Scientist: The target is a STAS domain-containing protein from a Planctomycetales bacterium, and its sequence is: MKRRNVLDIDLLDDAIFVTPKQNIGSLMDLELRDACAELNKVVDDNQVRYAIVDLAHLNYFGSSVLDWMISLWKHVKLQNGGLALCNVSPVGMEILQTSNLDSRWTIAGTRAEALAKLRENEPADSE

The starting minibinder is: MSQDTRDLLDLLPTFQPIYARLRREIAAGDVTPRTLMLARITAGLIRYVEGELAKNAERARRAAQ

Backbone model:
Amino acid sequence: MKRRNVLDIDLLDDAIFVTPKQNIGSLMDLELRDACAELNKVVDDNQVRYAIVDLAHLNYFGSSVLDWMISLWKHVKLQNGGLALCNVSPVGMEILQTSNLDSRWTIAGTRAEALAKLRENEPADSE
Amino acid sequence: MSQDTRDLLDLLPTFQPIYARLRREIAAGDVTPRTLMLARITAGLIRYVEGELAKNAERARRAAQ
């Protein structure tokens, strides 16, 4: 059975850096759902507040990848955190802008910038 | 109502008007690959949110039993 490693994950303190690989776009919906569930478990178990999705390997992404990012975003929000994207292609930016998700998520040029913006815009614990 | 349900209900007013606009453009003859791509993505987002809301409603009904 072939190992299905579609995400590179790097956990650092209360932040997680997630890099989808090019093969994530070829997944069946069930396979992507399983990968998402595994990632969400890591987020929950480590009380991760900040998720940085590095899109360097995806020129294009469809609704399934967007759905996965929405799911991840909801999990980090439970910890009063947020989701940011970096290395977003021009096509990726158009997709985010058309869906108006660029108004809900932080977008930066690099992983470091993305995390810094999330920490700077950190909401108060009560709201 | 759960925070998950509130978040999902907040997303639909974002996606639905965008999808309606793209559908109108397609009906008017704008069938470029870009327009079709964006319509497919937006439809998928609506389907995802509606599916998650349906799951939450089923959980609520079962909890009431």

How does it sit?

Colleague: The structures and outcomes here are all computed predictions, plausible but untested by experiment. Two binder helices lie against a mostly helical face of the target. On helix 1, D4, D7 and D10 form salt bridges with the target's K74, K77 and R104. L11 rests against target I70 and R104, T14 hydrogen-bonds to R104, and F15 and I18 cover the stretch from T98 to L101. On helix 2, R34 pairs with target E94, M37 meets Y60, and L38, I41, L45 and Y48 run across a surface that includes I95, G62, L66, D67 and I70.

Scientist: The first candidate is D4->E/D7->R/L38->M/I41->Q. How does it do?

Colleague: It ranks far worse, and the starting design remains the baseline. No reliable pose emerges. Plausibly, arginine at binder position 7 repels the target's K77, or glutamine is too polar for the spot I41 fills beside target G62 and I95. With the mutations arriving together, none can be singled out.

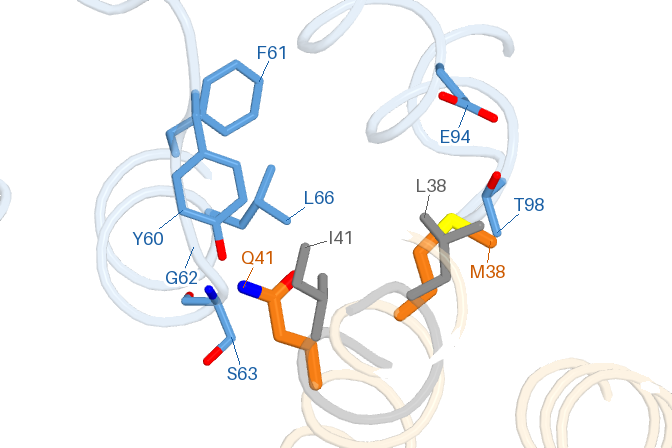
Binder mutations I41->Q and L38->M, overlaid on the earlier pose near target G62, S63, E94 and T98, with old side chains gray, new ones orange and target residues blue. Only one of the repeated predictions is pictured each time, with dashes for its possible hydrogen bonds; the text follows the consensus of the predictions, so the two can differ.

Scientist: What about D4->S, near the start of helix 1?

Colleague: That ranks better and becomes the baseline. Serine swaps the salt bridge to target K74 for a hydrogen bond, while binder D7 gains packing against K77 and L8 against K74. The smaller side chain may let this end of the helix settle closer.

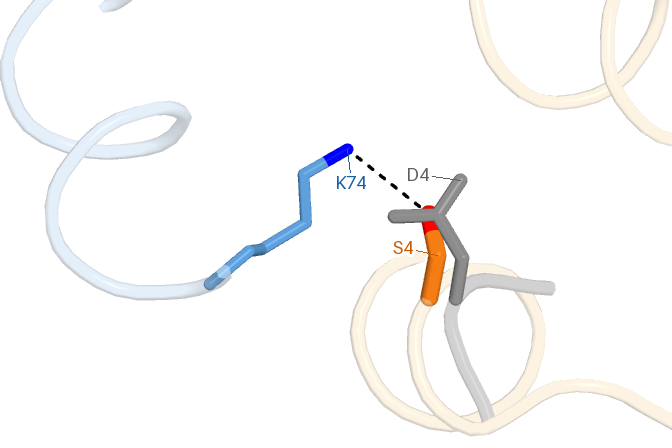
Binder mutation D4->S beside target K74.

Scientist: And T42->M, on helix 2?

Colleague: This candidate ranks better too, so M42 joins S4 in the baseline. The threonine has no lasting contact with the target, whereas methionine reaches S99. A longer, flexible side chain probably fills space left open at the interface.

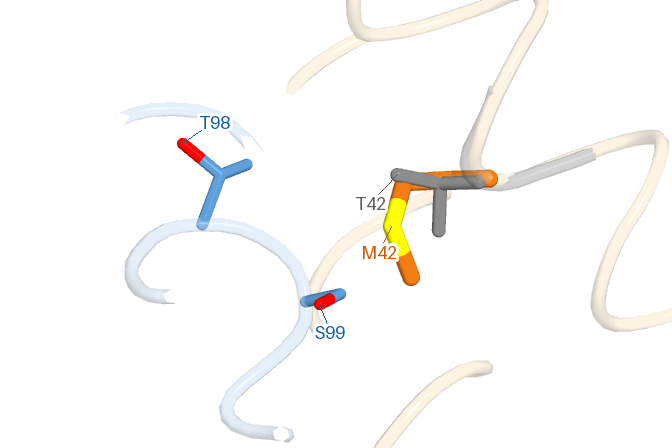
Binder mutation T42->M near target T98 and S99.

Scientist: Suppose that position changes again, with M42->H?

Colleague: It ranks about level, and the baseline keeps methionine. Histidine lies against target T98 as well as S99, but the added contact brings no clear gain. Either side chain seems large enough to span the gap.

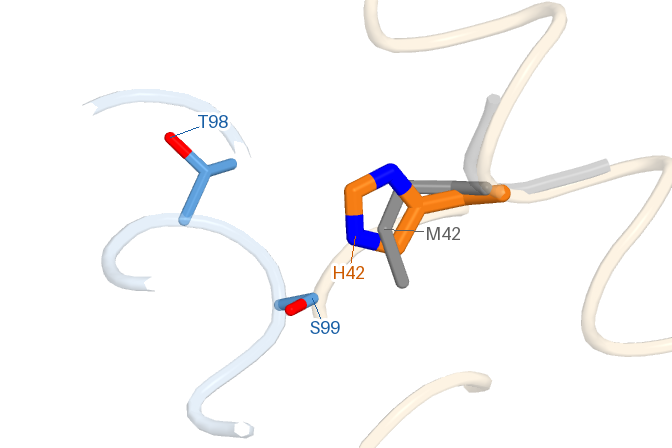
Binder mutation M42->H near target T98 and S99.

Scientist: How does L8->R/F15->L/I41->V/E52->Y fare?

Colleague: It ranks far worse, with no dependable placement on the target. In the baseline, F15 covers target S99 and L101, and I41 sits against G62 and I95, so shrinking them could leave gaps. The candidate also removes binder E52's salt bridge to target K74 and puts a positive charge at position 8, near that same lysine. Any of these might contribute.

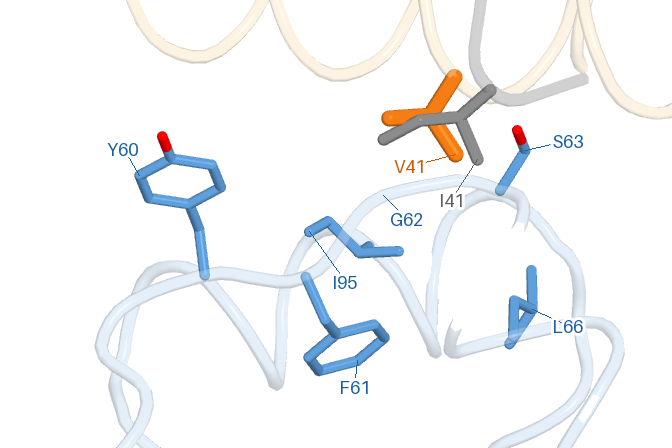
Binder mutation I41->V among target residues including G62, L66 and I95.

Scientist: What does L22->H do, further along helix 1?

Colleague: The candidate ranks worse and is set aside. Leucine only grazes target T98, and histidine makes fuller contact with it, but binder L38 loses its packing against target I95. The new contact may come at the expense of a more useful hydrophobic one.

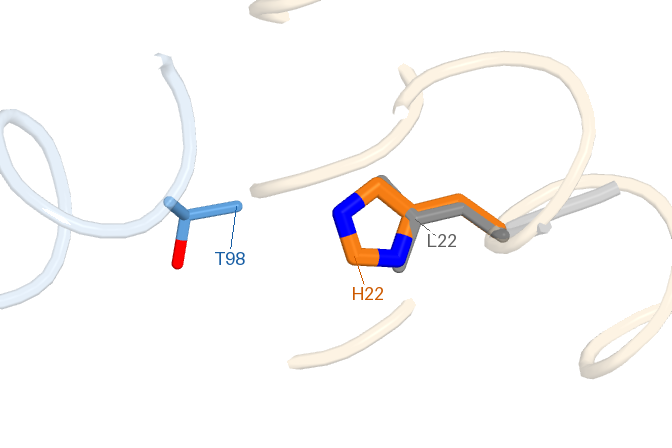
Binder mutation L22->H beside target T98.

Scientist: And Q3->F, at the beginning of that helix?

Colleague: It also ranks worse than the baseline. Glutamine just brushes target K77 and L78. Phenylalanine lies against K74 and K77, but the hydrogen bond from binder S4 to K74 disappears. The ring may disturb how the lysine meets the serine.

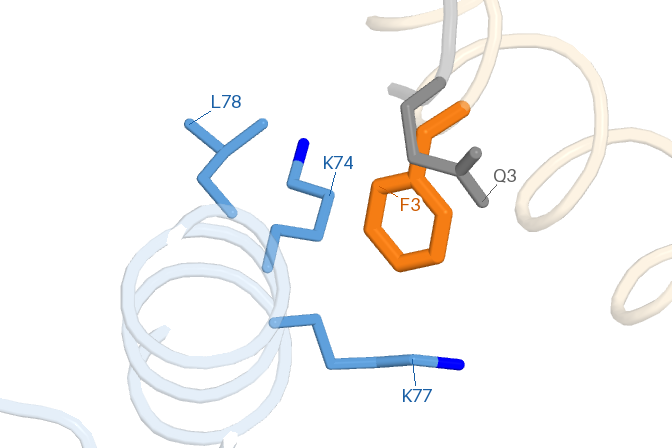
Binder mutation Q3->F near target K74, K77 and L78.

Scientist: Next door, what happens with S4->L?

Colleague: That one ranks far worse, so serine stays. Leucine touches target K74 and L78 but cannot make serine's side-chain hydrogen bond, and binder D10 loses its salt bridge to target R104. Taking aspartate, serine and leucine together, I infer that this position prefers something small and polar.

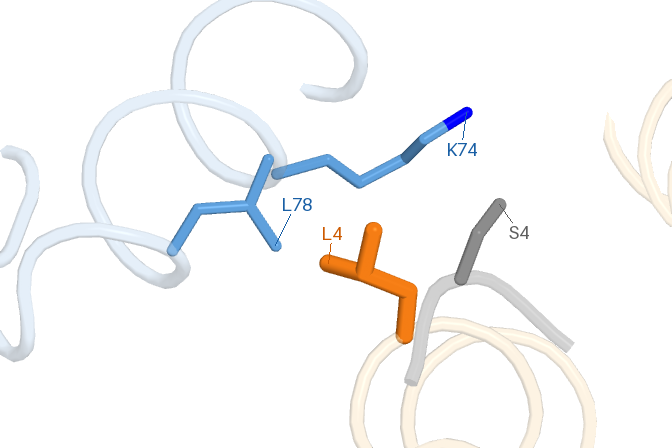
Binder mutation S4->L near target K74 and L78.

Scientist: How about D7->A, a turn further on?

Colleague: Against the baseline, it ranks much worse. Aspartate nestles against target K74 and K77 and pairs with K77's charge, while alanine keeps no consistent contact. The binder shifts, and both its S4 hydrogen bond to K74 and its D10 salt bridge to R104 go. D7 appears to anchor this end of the helix.

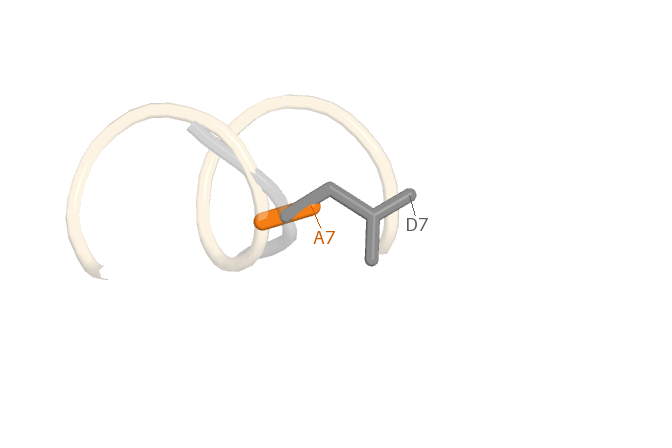
Binder mutation D7->A, with the old binder overlaid on the new pose and no target residue near enough to draw.

Scientist: And L11->K, on the same helix?

Colleague: Lysine there ranks far worse, and the binder finds no convincing pose. The baseline's leucine tucks against target I70, W73 and R104. Lysine would bring a positive charge into a largely hydrophobic spot next to an arginine, which is likely costly on both grounds.

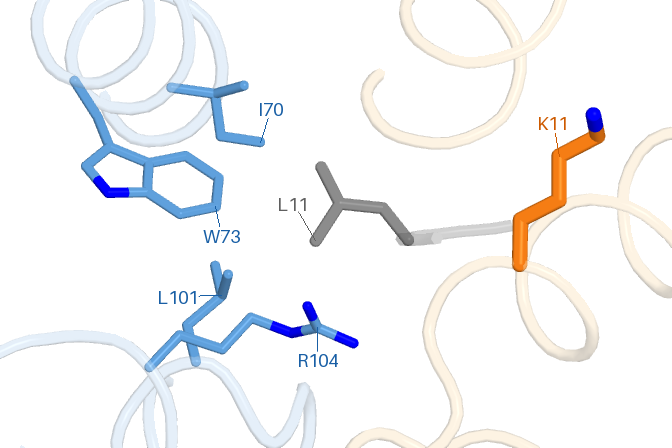
Binder mutation L11->K, overlaid on the earlier pose near target I70, W73, L101 and R104.

Scientist: Over on helix 2, what comes of L45->Q?

Colleague: It ranks far worse, again without a trustworthy pose. Binder L45 meets target L66 in a nonpolar contact. Glutamine is not very different in size, but its amide needs hydrogen-bond partners, which a leucine side chain cannot offer.

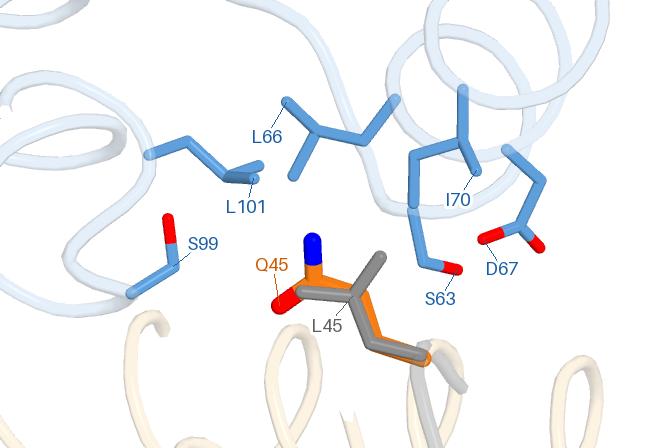
Binder mutation L45->Q among target residues including L66, I70 and L101.

Scientist: What about M42->D?

Colleague: This candidate ranks far below the baseline, and its pose is uncertain. Methionine's contact with target S99 can evidently be replaced by histidine's, and even the original threonine allows a defined pose. So short reach alone seems an unlikely explanation. More probably, a negative charge is hard to shield from water in this spot.

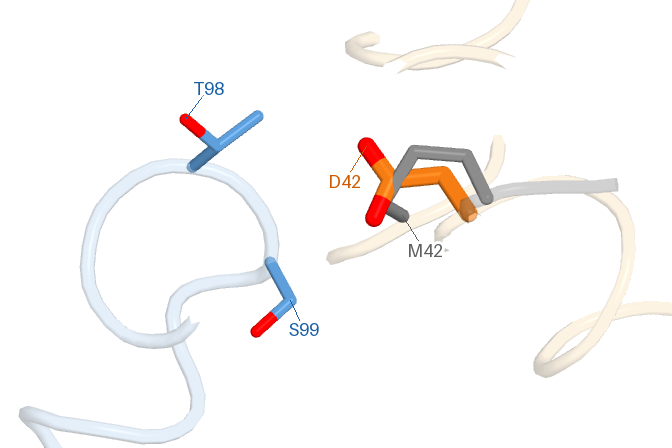
Binder mutation M42->D, overlaid on the earlier pose near target T98 and S99.

Scientist: Further along helix 2, how does Y48->R do?

Colleague: It ranks far worse. Tyrosine lies across target D67 and I70. Arginine forms salt bridges with D29 and D67 and touches S64, but leaves I70. Those charge pairs apparently cannot make up for an aromatic ring covering the isoleucine.

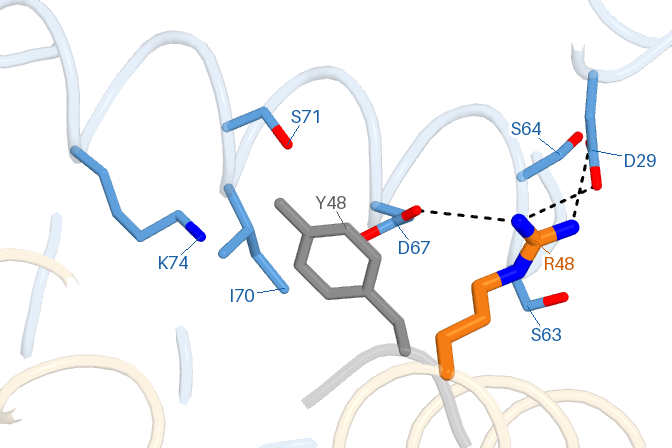
Binder mutation Y48->R near target D29, S64, D67 and I70.

Scientist: And the opposite charge, Y48->D?

Colleague: That ranks far worse as well, so the baseline keeps tyrosine. Aspartate also leaves target I70, and it sits close to the like-charged D67. Binder M37, I41 and L45 pick up contacts with target V91, Y60 and S63 respectively, while D7 loses its packing on K77. Since either charge does poorly, losing the ring is the likely common cause.

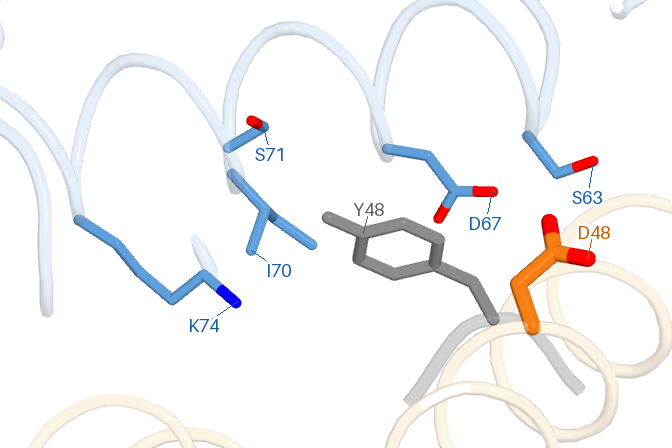
Binder mutation Y48->D near target D67 and I70.

Scientist: What is the outcome for R34->H/I41->L/L45->F/Y48->S, all on helix 2?

Colleague: The combination ranks far worse and yields no clear pose. It replaces the arginine that pairs with target E94, reshapes the side chains facing I95 and L66, and removes the ring over I70. The other position 48 candidates make the tyrosine's loss a suspect, but the effects can't be separated.

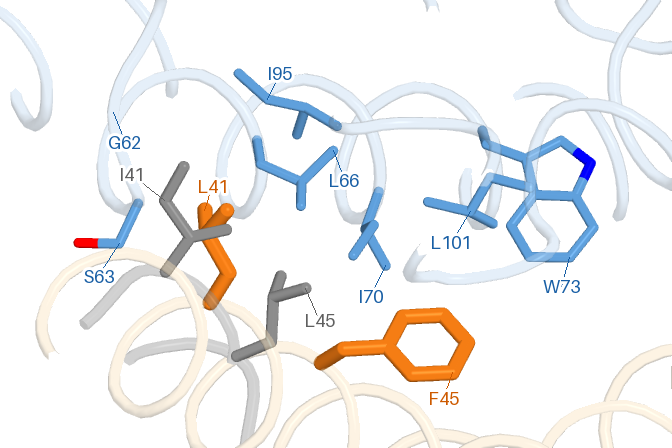
Binder mutations I41->L and L45->F near target G62, L66, I70 and I95.

Scientist: And T14->D/I18->T/T32->S/L38->H?

Colleague: It ranks better, and the whole set enters the baseline. Binder T14 touches target N100 and hydrogen-bonds to R104. D14 instead hydrogen-bonds to N100 and forms a salt bridge with R104, while D10 loses its own bridge to that arginine. H38 keeps leucine's contacts with target I95 and T98 and adds a hydrogen bond to E94. T18 retains T98 but gives up S99, and binder M42 gains contact with T98. Loop position 32 stays clear of the target with either residue. Better polar pairing may explain the gain, though no single mutation can take the credit.

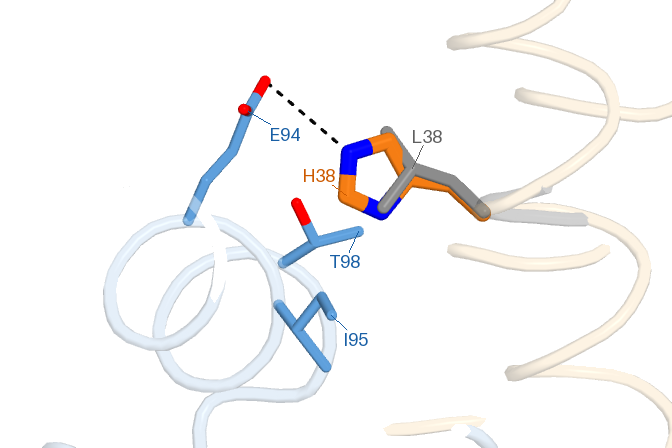
Binder mutation L38->H near target E94, I95 and T98.

Scientist: Which design comes out on top overall?

Colleague: That one, carrying D4->S/T14->D/I18->T/T32->S/L38->H/T42->M. It ranks far better than the start, and its interface is predicted with confidence.

Its sequence is: MSQSTRDLLDLLPDFQPTYARLRREIAAGDVSPRTLMHARIMAGLIRYVEGELAKNAERARRAAQ

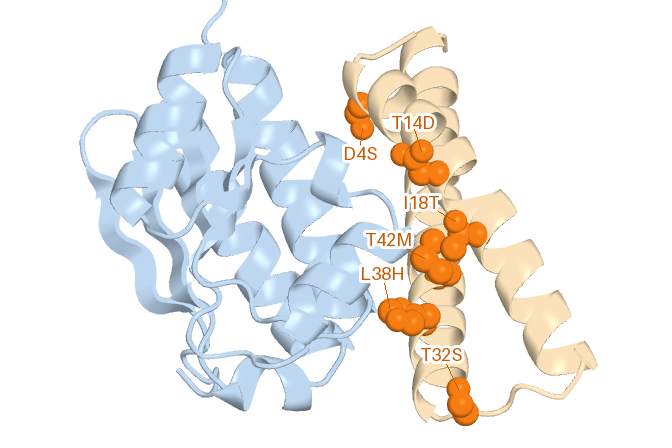
The final complex, with the target pale blue, the binder pale orange and side chains that differ from the start shown as orange spheres.

Scientist: So what does this target want from a binder?

Colleague: The predictions favor a hydrophobic center with well-matched polar edges. In the center, binder L11 meets target I70 and W73, L45 meets L66, and the Y48 ring covers I70. F15 against L101 and I41 against I95 belong there too, though they change only alongside other mutations. Position 42 suits a longer, uncharged side chain, such as methionine or histidine, that reaches target S99.

At the edges, they favor a small polar residue at binder position 4 for target K74, and an aspartate at 7 for K77. The best design also offers D14 to target N100 and R104, and R34 and H38 to E94, though their separate contributions are unresolved.

They disfavor charge at binder positions 11, 42 and 48, a polar amide at 45, bulky hydrophobic groups at 3 and 4, histidine at 22, and removing the acid at 7. A new contact, even a salt bridge, tends not to pay when it displaces the packing or hydrogen bonds already holding the helices in place.